# Design review: a nanobody against excinuclease ABC subunit A

The target was excinuclease ABC subunit A, possibly a single domain of it.

Target sequence: MIKSFSDKETRALFEGRRVRRFQAIEAQAARRLQFLDSATRIEDLMLRPSHRFEALSGKRKGQYSIRINDQWRLCFRFADGDAFDVEIVDYH

Starting nanobody, numbered sequentially along the chain: EVQLVESGGGVVQPGGSLRLSCAASGFTSSERFMYWYRQAAGIERELIASINRGGLTAYVDSVKGRFTISRDNSENTMYLQMNSLRAEDTGLYYCAADGDDDDGDDDDDLYWGQGTLVTVSS

All structures and effects on binding are a model's predictions, presumably reasonable guesses but not measurements.

## D98->W/D109->N

In the binder's CDR3, D98 formed a salt bridge with target R52, while D109 had no stable contact. The predicted effect on binding was unfavorable. W98 lay against target P49, S50 and R52, and N109 stayed unengaged. The added packing may not have repaid the lost salt bridge.

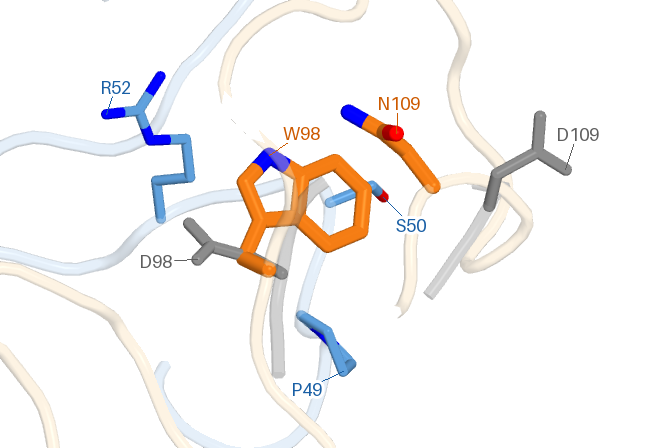
D98->W/D109->N near target P49, S50 and R52, with old side chains gray, new ones orange and target residues blue. Dashes in these pictures mark polar contacts in a single prediction; the text follows the consensus of the predictions, so the two can differ.

## F33->Y

F33, in CDR1, rested against target R52, F53 and E54. Introduced into the starting binder, F33->Y was a predicted setback. The variant could not be placed confidently, so no contacts explain the cost of the added hydroxyl.

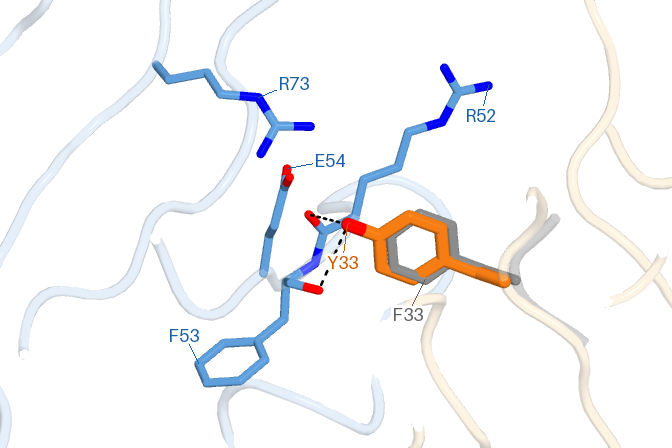
F33->Y with target R52, F53, E54 and R73.

## F33->Y/G104->S/D108->N

This variant paired the same tyrosine with two CDR3 mutations. G104 had a backbone hydrogen bond to target R32, and D108 had no lasting partner. With all three, the binder was predicted to bind less tightly. Again no reliable pose emerged, and Y33 alone could account for that.

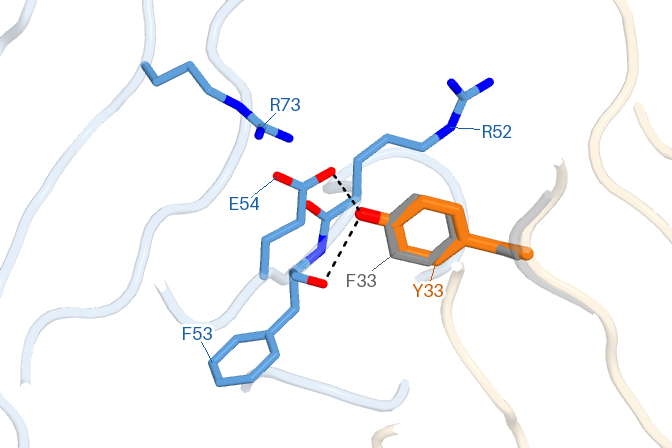
F33->Y in the triple variant, with target R52, F53, E54 and R73.

## R32->F

The binder's R32, in CDR1, made no consistent contact with the target. The computed effect of phenylalanine was favorable, and this became the best design so far. F32 was also unengaged, but binder A58 gained packing on target E43 and G104 a backbone hydrogen bond to target R67, while F33 lost target F53. The benefit was probably indirect, through loop shape or less positive charge facing an arginine-rich surface.

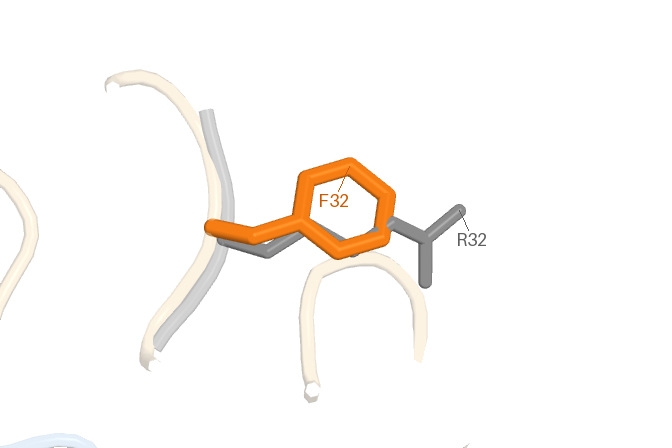
R32->F, with no target residue close enough to draw.

## G99->P

G99, in CDR3, only grazed target R52. Proline here was a modelled setback for binding. P99 made a backbone hydrogen bond to that arginine, so the contacts do not explain the loss. Its ring may have constrained the loop.

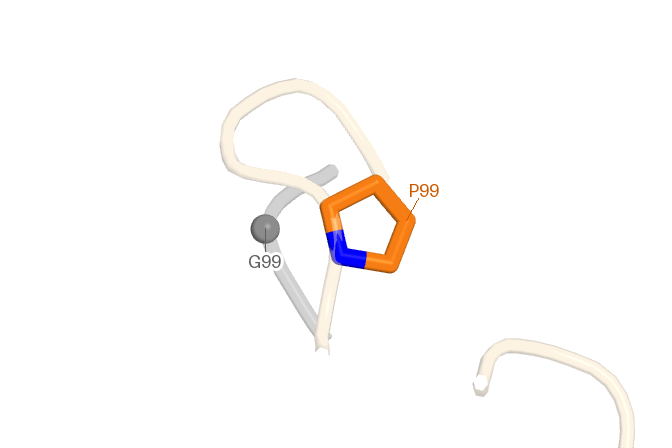
G99->P, with no target residue within drawing range.

## F33->P/N52->V/D102->N

F33 lay against target R52 and E54, N52 in CDR2 hydrogen-bonded to the backbone of target F53, and D102 in CDR3 sat near the like-charged target D70. With these mutations, predicted binding was far weaker. P33 touched only target R52, V52 packed against target M46 and F53, and N102 made a backbone hydrogen bond to target R67. Losing both the aromatic ring and the N52 hydrogen bond plausibly outweighed the gains.

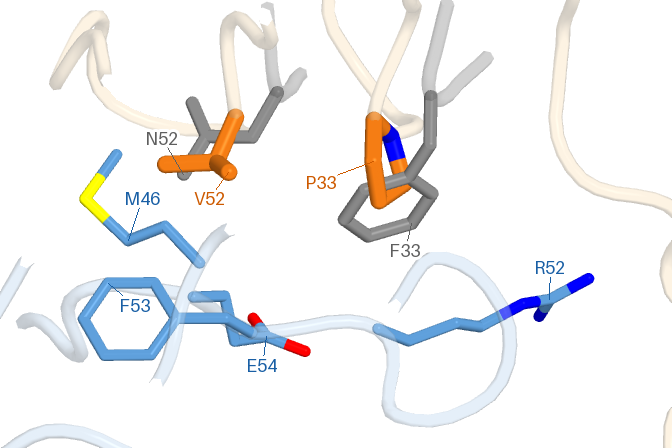
N52->V and F33->P with target M46, R52, F53 and E54.

## F32->L/D98->I/L110->G

Of these binder residues, only D98 engaged the target, through its salt bridge to R52. The predicted effect was neutral, and the mutations were not kept. I98 met target P49, while binder D107 gained a salt bridge to target R48 and packing on P49. These contacts may have offset the lost bridge.

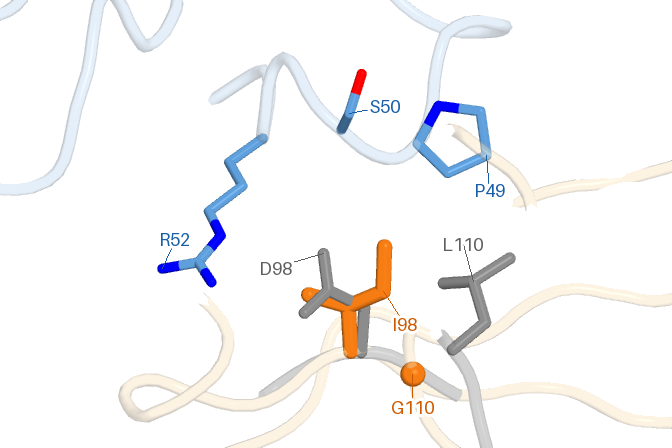
D98->I and L110->G with target P49, S50 and R52.

## F33->Y on the F32 background

In the best design so far, F33 contacted target R52 and E54. Introduced here, tyrosine was again a predicted setback. Y33 kept both contacts and added a hydrogen bond to E54, which leaves the loss unexplained. Partly burying the hydroxyl may have cost more than the bond returned.

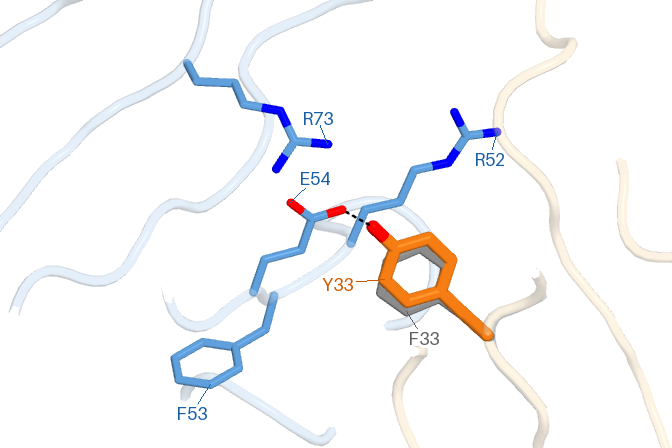
F33->Y beside target R52, F53, E54 and R73.

## N52->I/G104->D

Binder N52 hydrogen-bonded to the backbone of target F53, and G104 made a backbone hydrogen bond to target R67. With both replaced, the binder was expected to hold less tightly. I52 leaned on target M46 and F53, while D104 found no regular partner. Like valine, isoleucine cannot replace the amide's hydrogen bond, although either mutation could have been responsible.

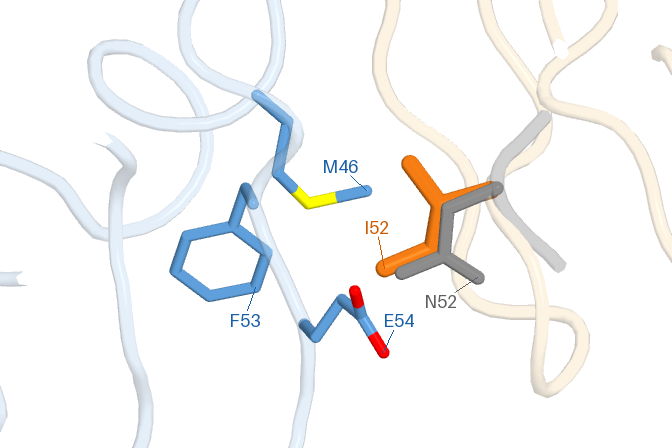
N52->I with target M46, F53 and E54.

## D98->R/L110->H

D98 was paired with target R52, and L110, late in CDR3, had no settled contact. The predicted effect was favorable, and both mutations were carried forward. R98 packed against target P49 and S50 despite the nearby positive R52, and H110 also reached P49. Binder D107 gained packing on target R48 and P49 and a hydrogen bond to the backbone of target S50. Fuller coverage of this patch probably outweighed the repulsion, though neither mutation was tested alone.

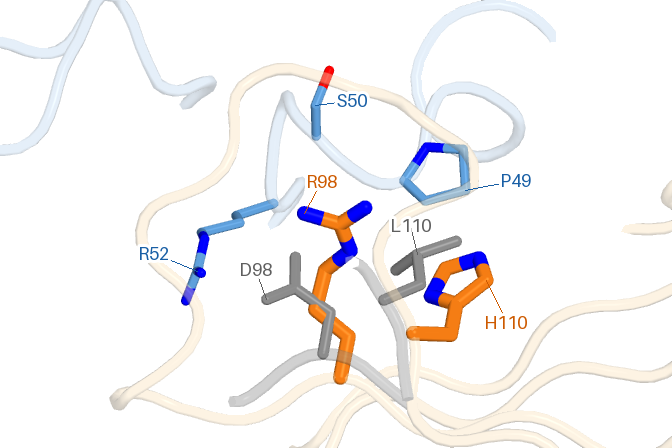
D98->R/L110->H with target P49, S50 and R52.

## F33->H/G99->N/G104->P

F33 rested on target R52 and E54, G99 made a backbone hydrogen bond to R52, and G104 brushed target S50 and R67. Together, the mutations were a large predicted setback. H33 and N99 preserved the old contacts, and P104 gained a backbone hydrogen bond to target S50 and packing on N69. The contacts offer no explanation, but a more polar ring or the loss of two flexible glycines might.

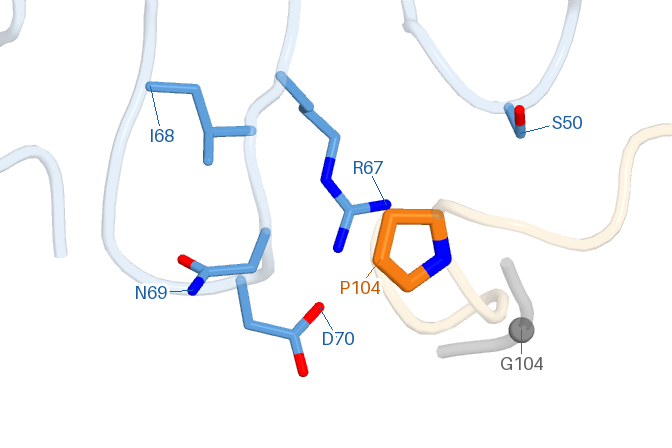
G104->P, with the old binder laid onto the new pose, near target S50, R67, I68, N69 and D70.

## R53->K

R53, in CDR2, formed a salt bridge with target E54. With lysine, the binder was predicted to bind less tightly. K53 held no stable contact, and G99 lost its backbone bond to target R52, although D100 gained one. Charge alone seemed insufficient, suggesting that arginine's reach and broader hydrogen-bonding group mattered.

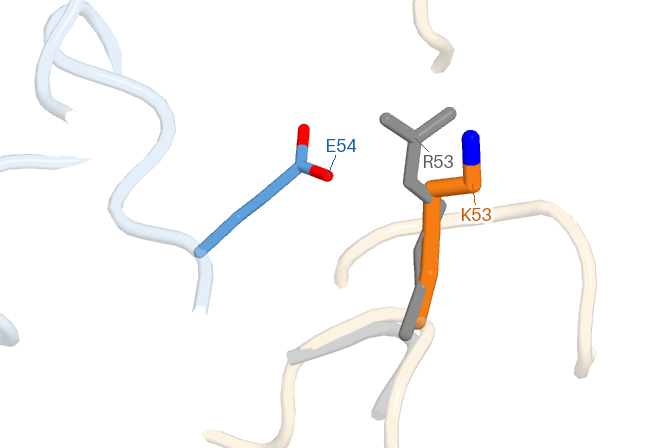
R53->K with target E54.

## S29->F/T57->Y/G104->S

S29 in CDR1 had no lasting contact, T57 in CDR2 skimmed target M46, and G104 lightly touched target S50 and R67. The computed effect was favorable, making this the best design so far. The new residues made little or no contact themselves. However, binder D100 gained a salt bridge to target R67, and D103 a hydrogen bond to the backbone of target D70. CDR3 may have settled better, but no single mutation can be credited.

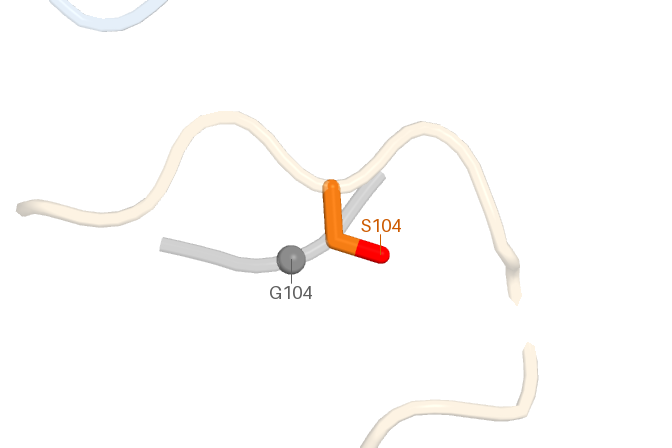
G104->S, with no target residue near enough to show.

## R98->W

Binder R98 lay across target P49, S50 and R52, close to the latter's positive charge. Introduced alone, tryptophan was a large setback for predicted binding. W98 covered the same residues, but the D100 bridge to target R67 and the D103 bond to target D70 disappeared. The bulky ring may have shifted CDR3, with new backbone bonds failing to compensate.

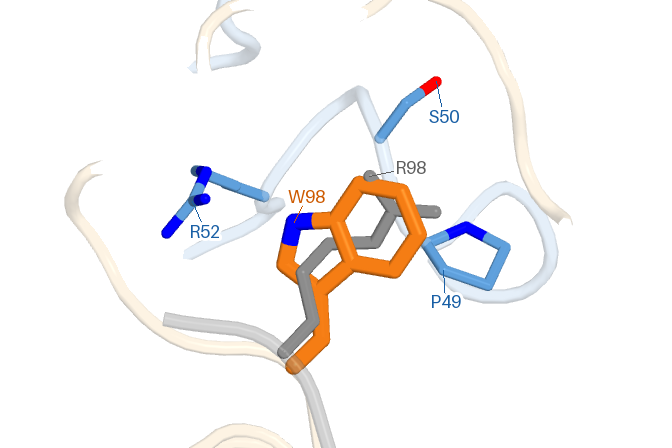
R98->W with target P49, S50 and R52.

## R53->E/H110->I

R53 bridged to target E54 while lying near target R67 and R73, and H110 touched target P49. With these mutations, the binder was predicted to bind far less tightly. No dependable pose was found. Glutamate facing target E54 is a plausible cause, though I110 may have contributed.

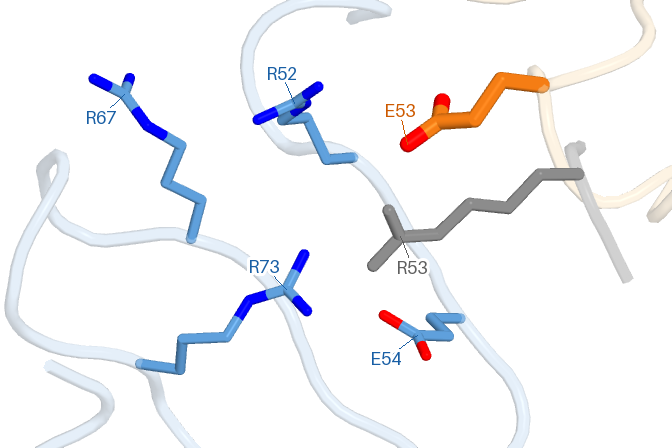
R53->E with target R52, E54, R67 and R73.

## F33->L/R53->W/L56->V

F33 contacted target R52, R53 paired with target E54, and L56 in CDR2 grazed target M46, F53, A55 and Y64. The predicted effect was strongly unfavorable. The binder's placement was too uncertain to assign contacts, but removing the F33 ring and R53 charge together probably undermined the interface.

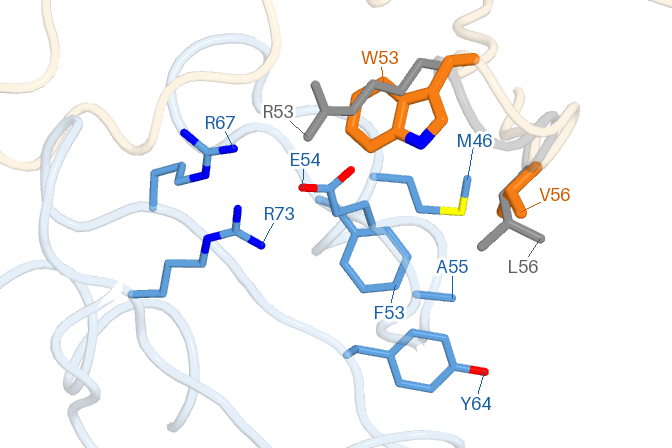
R53->W and L56->V, laid onto the earlier design's pose, with target M46, F53, E54, A55, Y64, R67 and R73.

## D101->Q

D101, in CDR3, had no regular target partner. Glutamine was a neutral change for predicted binding and was not kept. Q101 was equally unengaged, suggesting that this charge mattered little.

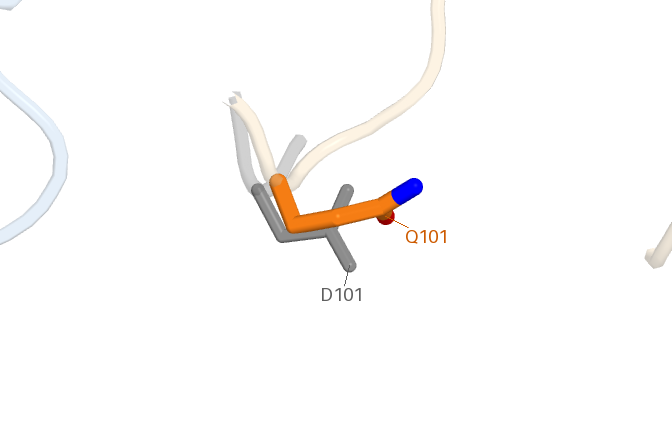
D101->Q, with no target residue close enough to draw.

## The final design and what the target wants

The best design overall carried S29->F/R32->F/T57->Y/D98->R/G104->S/L110->H. It was predicted to bind far better than the start, with a confidently modelled interface.

Final sequence: EVQLVESGGGVVQPGGSLRLSCAASGFTFSEFFMYWYRQAAGIERELIASINRGGLYAYVDSVKGRFTISRDNSENTMYLQMNSLRAEDTGLYYCAARGDDDDSDDDDDHYWGQGTLVTVSS

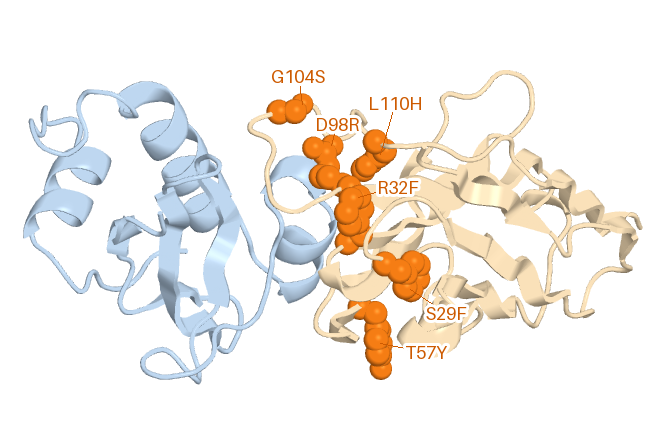
The final complex, with the target pale blue, the binder pale orange and the mutated side chains as orange spheres.

The predictions favor keeping binder F33 against target R52, the N52 amide on the backbone of target F53, and R53 paired with target E54. Around target P49, they favor R98 together with H110. Binder Y35, L47, S50 and A58 covered target M46, L47 and P49, while D61 and K64 bridged to target R41 and E43, but these positions were never varied.

The target's arginines appear to suit an acidic CDR3: binder D100 paired with R67, D102 with R52, D105 with R31 and R32, and D107 with R48. Binder position 32, though without steady contact, fared better as phenylalanine than as arginine.

The predictions disfavor tyrosine at binder position 33, lysine at 53, tryptophan at 98 and proline at 99. Other replacements at 33 and 53, and hydrophobic residues at 52, also look risky, although they were tried only alongside other mutations.